Biochemist: The target is HigB, the RelE-like toxin of a type II toxin-antitoxin system from unclassified Caudoviricetes.

Target sequence: MRWWNCLIITYSSKKVEKCFSDASLLKRKVDPSWVQTIARQLKAFAAADNFGDFLKLGLWHPELLHGDDHPFWSLRITPNVRLIFTPSESGESVTIREIKVEGVCDYHGGKKNWYIP

Starting minibinder: SPSPAAQARIAALEEEGRRLYRAHMRKQAEIRRDYLESPDKSPEALQDMGLKAVFSAVVYEGRAYKIYKRMEALQ

Structural biologist: Every structure and binding outcome here is computed rather than measured.

Biochemist: The first step is Val59Thr with Arg63Ile. Binder Val59 packs against target Tyr11, Glu17 and Ser21, and Arg63 forms a salt bridge with that glutamate. Which way would binding move?

Structural biologist: Downward, by prediction, so the starting design remains the current lead. Thr59 loses target Tyr11, and Ile63 touches Glu17 without pairing with its charge. Either loss could be responsible.

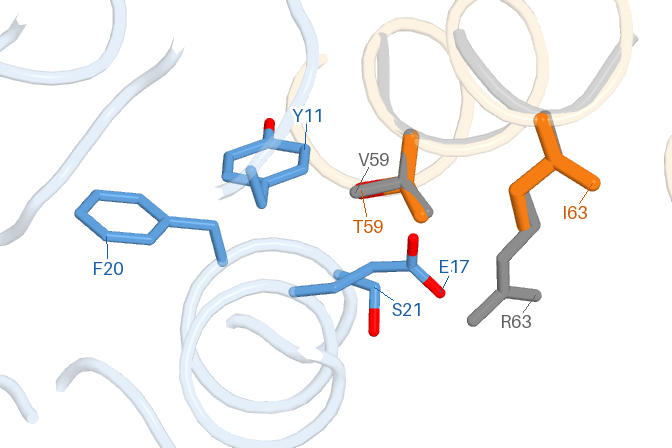
Val59Thr and Arg63Ile near target Tyr11, Glu17, Phe20 and Ser21, with old side chains gray, new ones orange and target residues blue. Each close-up shows one of several predicted models, with close polar atoms joined by dashes; a bond that most other predictions lack is treated as absent in the text.

Biochemist: Gly17, in the binder's first helix, has no steady target contact. Would you expect Gly17Leu to destabilise the complex?

Structural biologist: No, the complex is likely stabilised, and this becomes the current lead. Leu17 makes no steady contact either, so the interface offers no explanation. Replacing flexible glycine may firm up the helix.

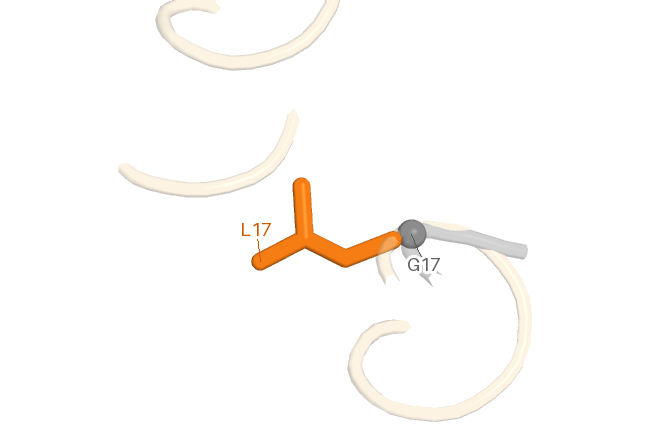
Gly17Leu, with no target residue close enough to draw.

Biochemist: In the second helix, Asp48 forms a salt bridge with target Lys27, while Gly62 grazes target Ile8 and Ile9. How do Asp48Ser and Gly62Pro change binding?

Structural biologist: They erode predicted binding severely, leaving no reliable docking arrangement. Serine lacks the charge and proline tends to disrupt helices, so both are suspects.

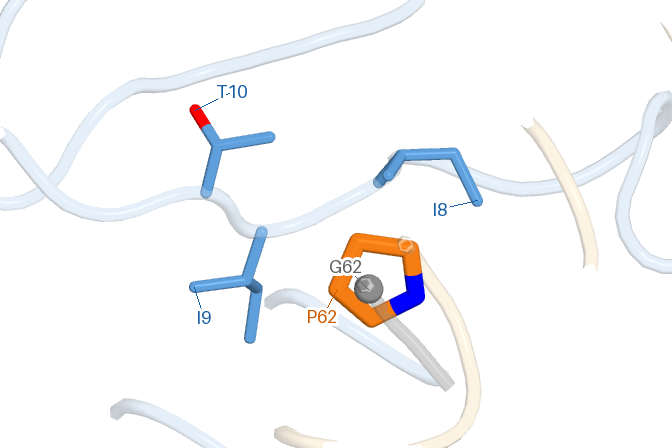
Gly62Pro beside target Ile8, Ile9 and Thr10.

Biochemist: Binder Ser56 brushes target Ser21, and Ala64 has no steady partner. Do Ser56Ala and Ala64Glu make the binder stickier?

Structural biologist: No, it is predicted to be far less sticky, and its placement becomes uncertain. Such sparse contacts don't explain that, though the lost hydroxyl or added charge might matter.

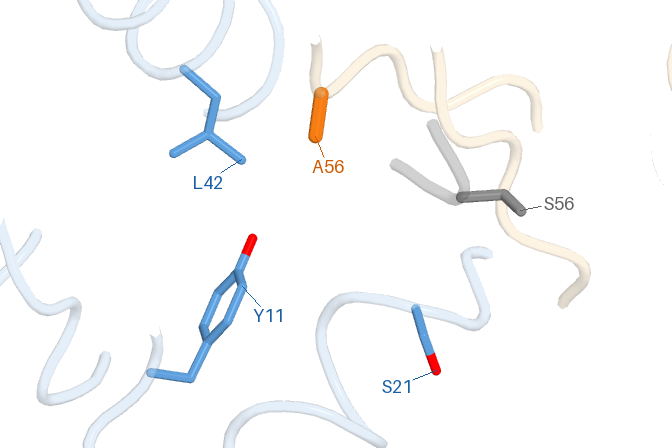
Ser56Ala, overlaid on the earlier pose, with target Tyr11, Ser21 and Leu42.

Biochemist: Next come Asp48Asn, Phe55Trp, Tyr65Met and Lys66Pro. Asp48 pairs with target Lys27, and Phe55 nestles among target Phe20, Ala23, Leu26, Val35, Ile38, Ala39 and Leu42. Tyr65 and Lys66 rest on target Ile8 and Thr10, respectively. How would you characterise the effect?

Structural biologist: Very unfavourable: predicted binding suffers, and no convincing complex emerges. Tryptophan may overfill the hydrophobic pocket, but the neutralised aspartate and helical proline are equally plausible causes.

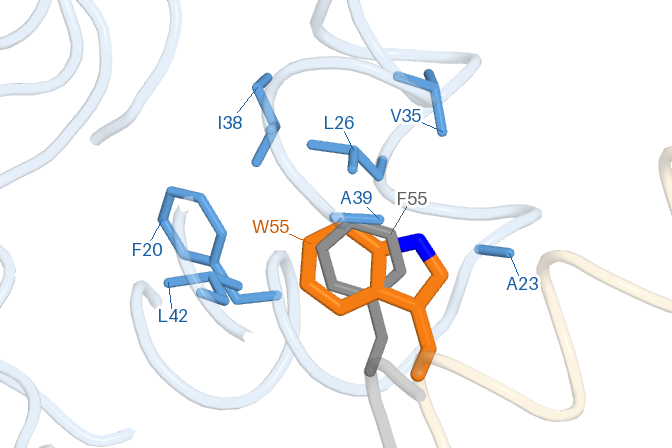
Phe55Trp among target Phe20, Ala23, Leu26, Val35, Ile38, Ala39 and Leu42.

Biochemist: Binder Gln47 hydrogen-bonds to target Gln36. What is the expected outcome of Gln47Pro?

Structural biologist: Binding is likely much impaired relative to the current lead. Pro47 has no steady target contact. Proline cannot supply that hydrogen bond and may also distort the helix.

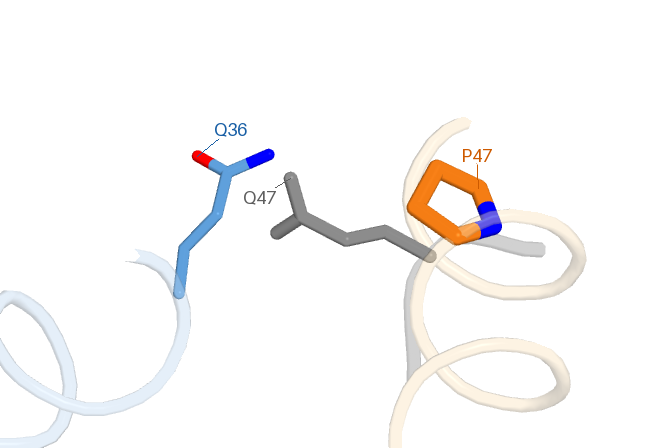
Gln47Pro beside target Gln36.

Biochemist: Binder Lys52 lightly touches target Ala23 and Ser24. If the current lead acquires Lys52Ile, where does binding go?

Structural biologist: Downward, most likely. Ile52 only skims target Ala23, although binder Leu51 now packs on target Gln36. Perhaps this peripheral site suits a flexible, charged side chain better than a branched hydrophobic one.

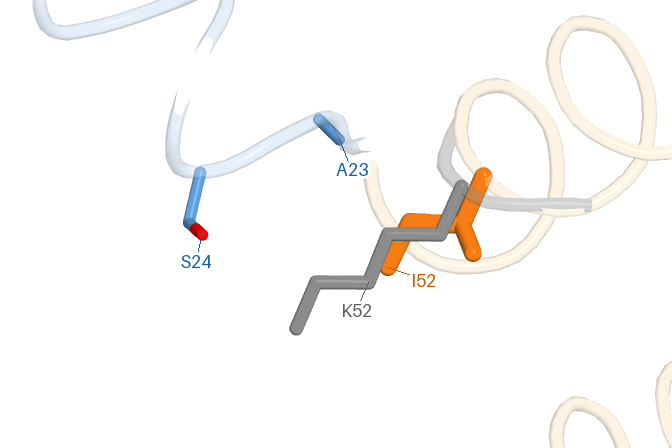
Lys52Ile near target Ala23 and Ser24.

Biochemist: Consider Leu51Lys, Arg63Lys, Ala64Gly and Tyr68Trp. Leu51 grazes target Ala23, Val35, Gln36 and Ala39; Arg63 pairs with target Glu17; Ala64 lacks a steady contact; Tyr68 leans on target Trp4. Would these destabilise the complex?

Structural biologist: Yes, it is likely badly destabilised, with no dependable binding geometry. Lys51 brings charge near a largely nonpolar patch and glycine can loosen a helix, but no single cause is established.

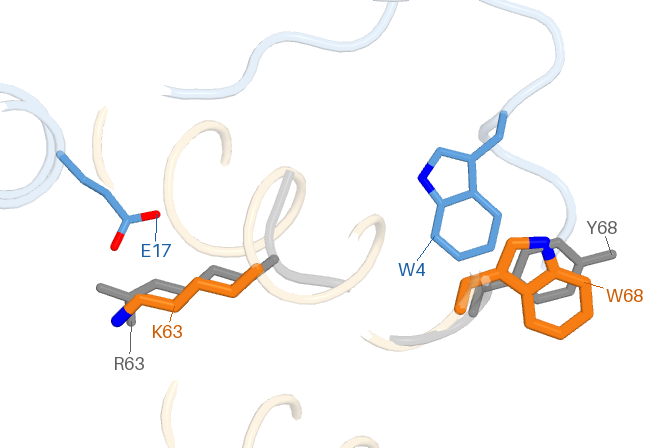
Tyr68Trp and Arg63Lys, overlaid on the earlier pose, with target Trp4 and Glu17.

Biochemist: What do Phe55Tyr, Ser56Gly, Glu61Asp and Gly62His do to binding? Phe55 fills the hydrophobic pocket, Ser56 brushes target Ser21, Glu61 has no steady partner, and Gly62 skims target Ile8 and Ile9.

Structural biologist: They sharply erode predicted binding, and the binder cannot be placed confidently. Burying tyrosine's hydroxyl could be costly, and histidine may not fit where glycine did.

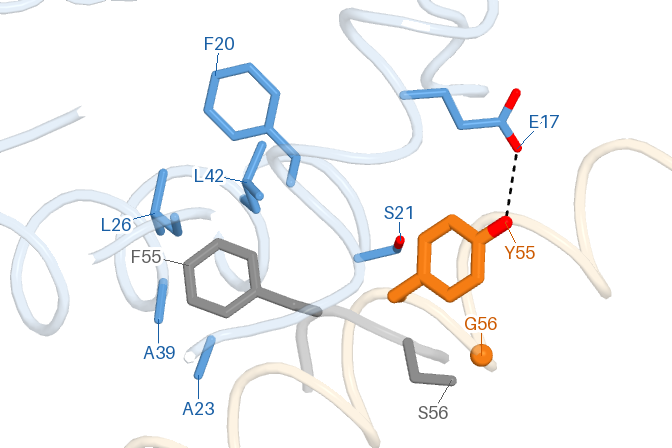
Phe55Tyr and Ser56Gly near target Phe20, Ser21, Leu26, Ala39 and Leu42.

Biochemist: Binder Val58 packs on target Ile9, and Tyr65 on target Ile8. Do Val58Ala and Tyr65Phe make it stickier?

Structural biologist: No, it is about equally sticky in the prediction, so the current lead stays. Ala58 only grazes target Ile9 and Tyr11, while Phe65 reaches target Trp4, Ile8 and Glu98. A loss and a gain may cancel.

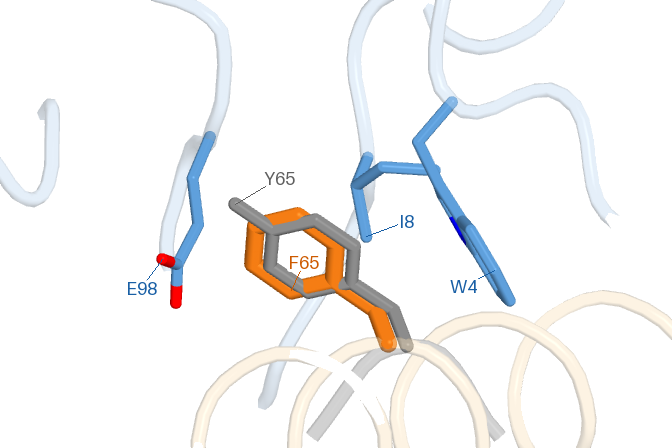
Tyr65Phe with target Trp4, Ile8 and Glu98.

Biochemist: Gln47 hydrogen-bonds to target Gln36, and Lys66 lies against target Thr10. What effect do Gln47Tyr and Lys66Arg have?

Structural biologist: A strongly unfavourable one on predicted binding. Yet Tyr47 both packs on and hydrogen-bonds to target Gln36, and Arg66 does the same with target Thr10. The contacts don't account for the decline.

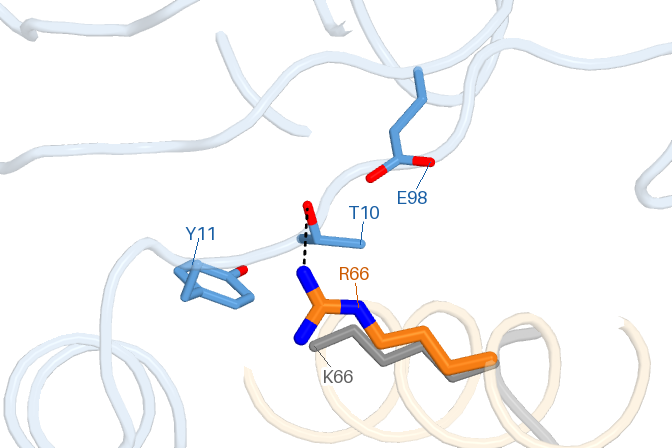
Lys66Arg near target Thr10, Tyr11 and Glu98.

Biochemist: Asp48 and Arg63 form salt bridges with target Lys27 and Glu17, respectively. What do you expect from Asp48Glu with Arg63Lys?

Structural biologist: Binding is likely far weaker than the current lead's, with no trustworthy pose. Both charges are preserved, which suggests that reach and shape matter at one or both positions.

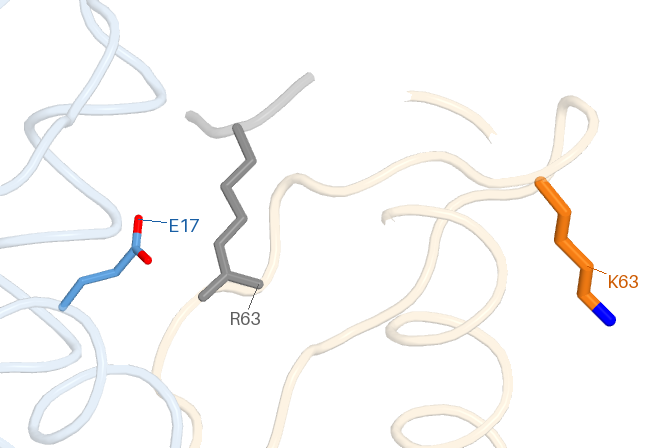
Arg63Lys, overlaid on the earlier pose, with target Glu17.

Biochemist: Ala64 has no steady contact, and Tyr68 packs on target Trp4. Suppose the current lead acquires Ala64Met and Tyr68Arg. Which way does binding move?

Structural biologist: Probably nowhere; predicted binding stays flat and neither is kept. Met64 meets target Trp3, and Arg68 lies against both tryptophans. Binder Arg63 stops packing on target Glu17, possibly offsetting those gains.

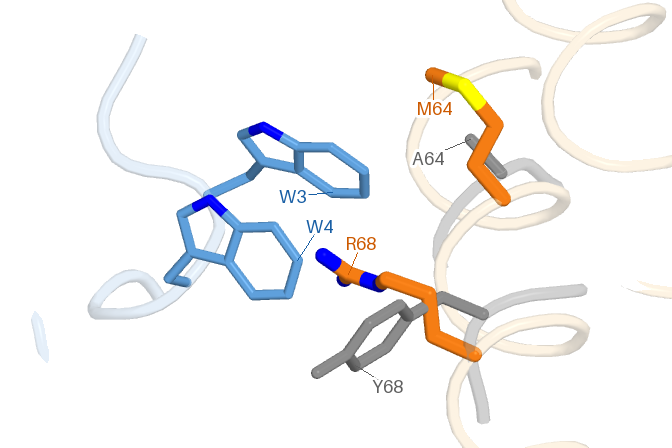
Tyr68Arg and Ala64Met beside target Trp3 and Trp4.

Biochemist: Leu51 lightly contacts target Ala23, Val35, Gln36 and Ala39, while Val54 packs on target Lys43. Would Leu51Ala with Val54Ile destabilise the complex?

Structural biologist: No, it is likely stabilised, and both mutations enter the current lead. Ile54 adds target Ala39, Ala51 still grazes the same helix, and binder Gln47 gains a backbone hydrogen bond with target Gln36. The larger side chain at 54 may fill spare room.

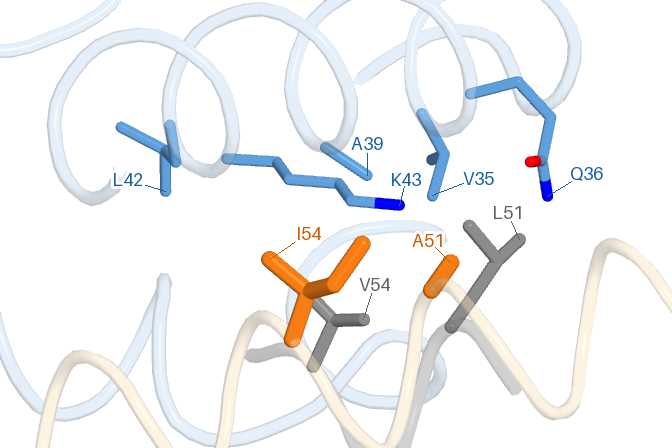
Val54Ile and Leu51Ala near target Val35, Gln36, Ala39, Leu42 and Lys43.

Biochemist: Now Glu14Arg, Ala51Leu, Ile54Phe and Val59Thr. Binder Glu14 has no steady contact. On the target, Ala51 skims Val35, Gln36 and Ala39; Ile54 packs on Ala39 and Lys43; and Val59 meets Tyr11, Glu17 and Ser21. How does binding change?

Structural biologist: They boost predicted binding, and all are carried forward. Phe54 extends to target Leu42, restored Leu51 packs on target Gln36, and Thr59 trades target Tyr11 for a hydrogen bond to Ser21. Arg14 has no steady partner. Broader packing and the new bond may both help. Thr59 is evidently tolerated here, which casts suspicion on Arg63Ile in the first step.

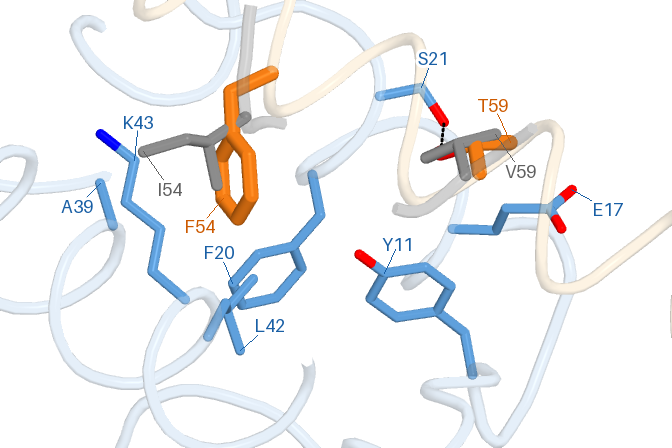
Val59Thr and Ile54Phe with target Tyr11, Glu17, Ser21, Ala39, Leu42 and Lys43.

Biochemist: Take Gln47Met, Leu51Lys, Phe55Ile and Glu61Met. Gln47 hydrogen-bonds to target Gln36, which Leu51 also touches; Phe55 occupies the pocket; Glu61 has no steady partner. Is this stickier?

Structural biologist: No, it is expected to be much less sticky, without a credible docked structure. Isoleucine may underfill the pocket, though losing the polar group at 47 or adding charge at 51 could also hurt.

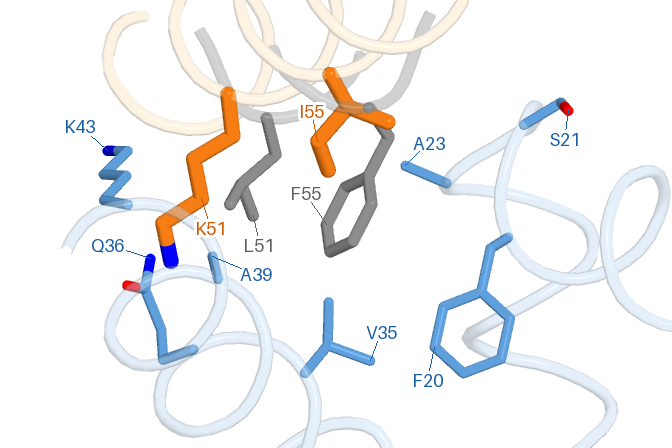
Phe55Ile and Leu51Lys, overlaid on the earlier pose, near target Phe20, Ala23, Val35, Gln36 and Ala39.

Biochemist: Glu61 still lacks a steady contact, and Tyr65 now packs on target Ile8 and Glu98. How would you characterise Glu61Leu with Tyr65Gln?

Structural biologist: Favourable: predicted binding improves, giving a new current lead. Both new residues pack on target Trp3. Gln65 also keeps target Ile8 and hydrogen-bonds to the backbone of Trp3 and Cys6, while binder Lys66 gains a salt bridge with target Glu98. Covering the tryptophan and satisfying backbone groups plausibly outweigh binder Val58's lost packing.

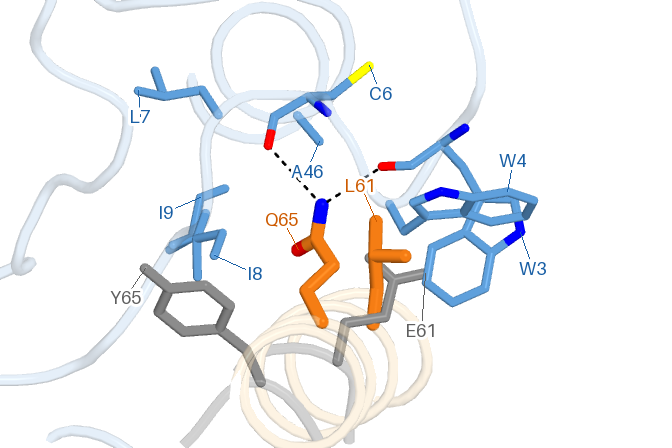
Tyr65Gln and Glu61Leu near target Trp3, Trp4, Cys6, Leu7, Ile8 and Ile9.

Biochemist: Thr59 packs on target Glu17 and Ser21, hydrogen-bonding to the latter, and Gln65 holds the target backbone at Trp3 and Cys6. What do you expect from Thr59Ser with Gln65Tyr?

Structural biologist: Binding is likely greatly impaired relative to the current lead. Ser59 leaves target Ser21 and hydrogen-bonds to Glu17 instead. Tyr65 packs on target Trp4, Ile8 and Glu98 but loses the backbone bonds. Either change in hydrogen bonding could contribute.

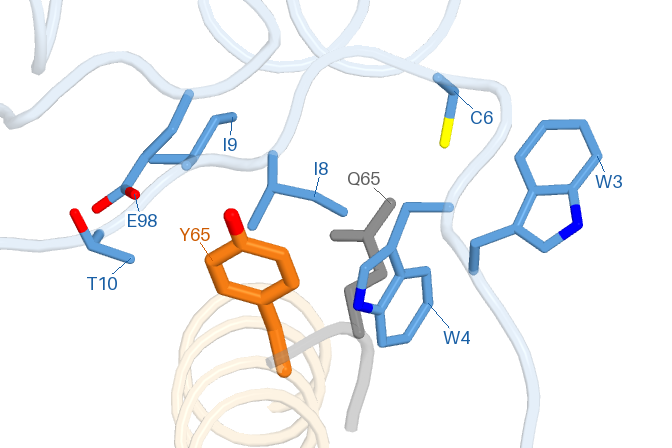
Gln65Tyr near target Trp3, Trp4, Cys6, Ile8 and Glu98.

Biochemist: Which design is best overall?

Structural biologist: The one from the Glu61Leu and Tyr65Gln step, with a confidently modelled interface and far better predicted binding than the start. It also carries Glu14Arg, Gly17Leu, Val54Phe and Val59Thr.

Final sequence: SPSPAAQARIAALREELRRLYRAHMRKQAEIRRDYLESPDKSPEALQDMGLKAFFSAVTYLGRAQKIYKRMEALQ

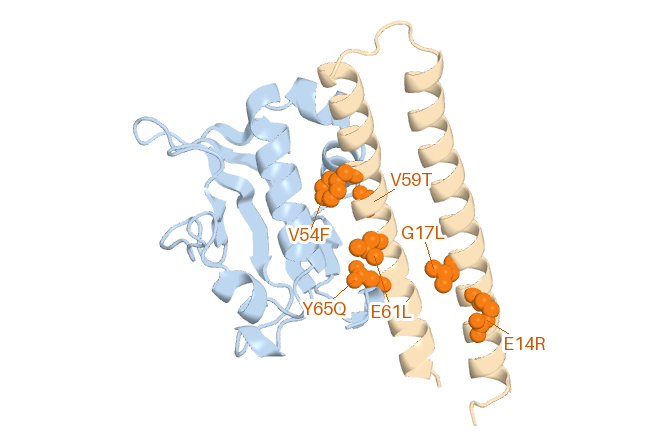
The final complex, with the target pale blue, the binder pale orange and side chains that differ from the start as orange spheres.

Biochemist: So what does this target want from a binder?

Structural biologist: The predictions favour a helix with a hydrophobic centre: Phe55 in the pocket formed by target Phe20, Leu26, Val35, Ile38, Ala39 and Leu42, with a large nonpolar neighbour at 54 covering target Ala39, Leu42 and Lys43. Leu61 and Tyr68 add packing on target Trp3 and Trp4.

Around that centre, they favour well-matched polar side chains. Asp48, Arg63 and Lys66 pair with target Lys27, Glu17 and Glu98, respectively. Gln47 hydrogen-bonds to target Gln36, Thr59 to target Ser21, and Gln65 to the target backbone. Away from the interface, leucine beats glycine at binder position 17.

They disfavour proline in the binding helix and isoleucine at 52. Every variant altering Asp48, Phe55 or Arg63, or placing lysine at 51, also fares worse, though always alongside other mutations. The predictions therefore favour avoiding those changes, even when a swap looks conservative.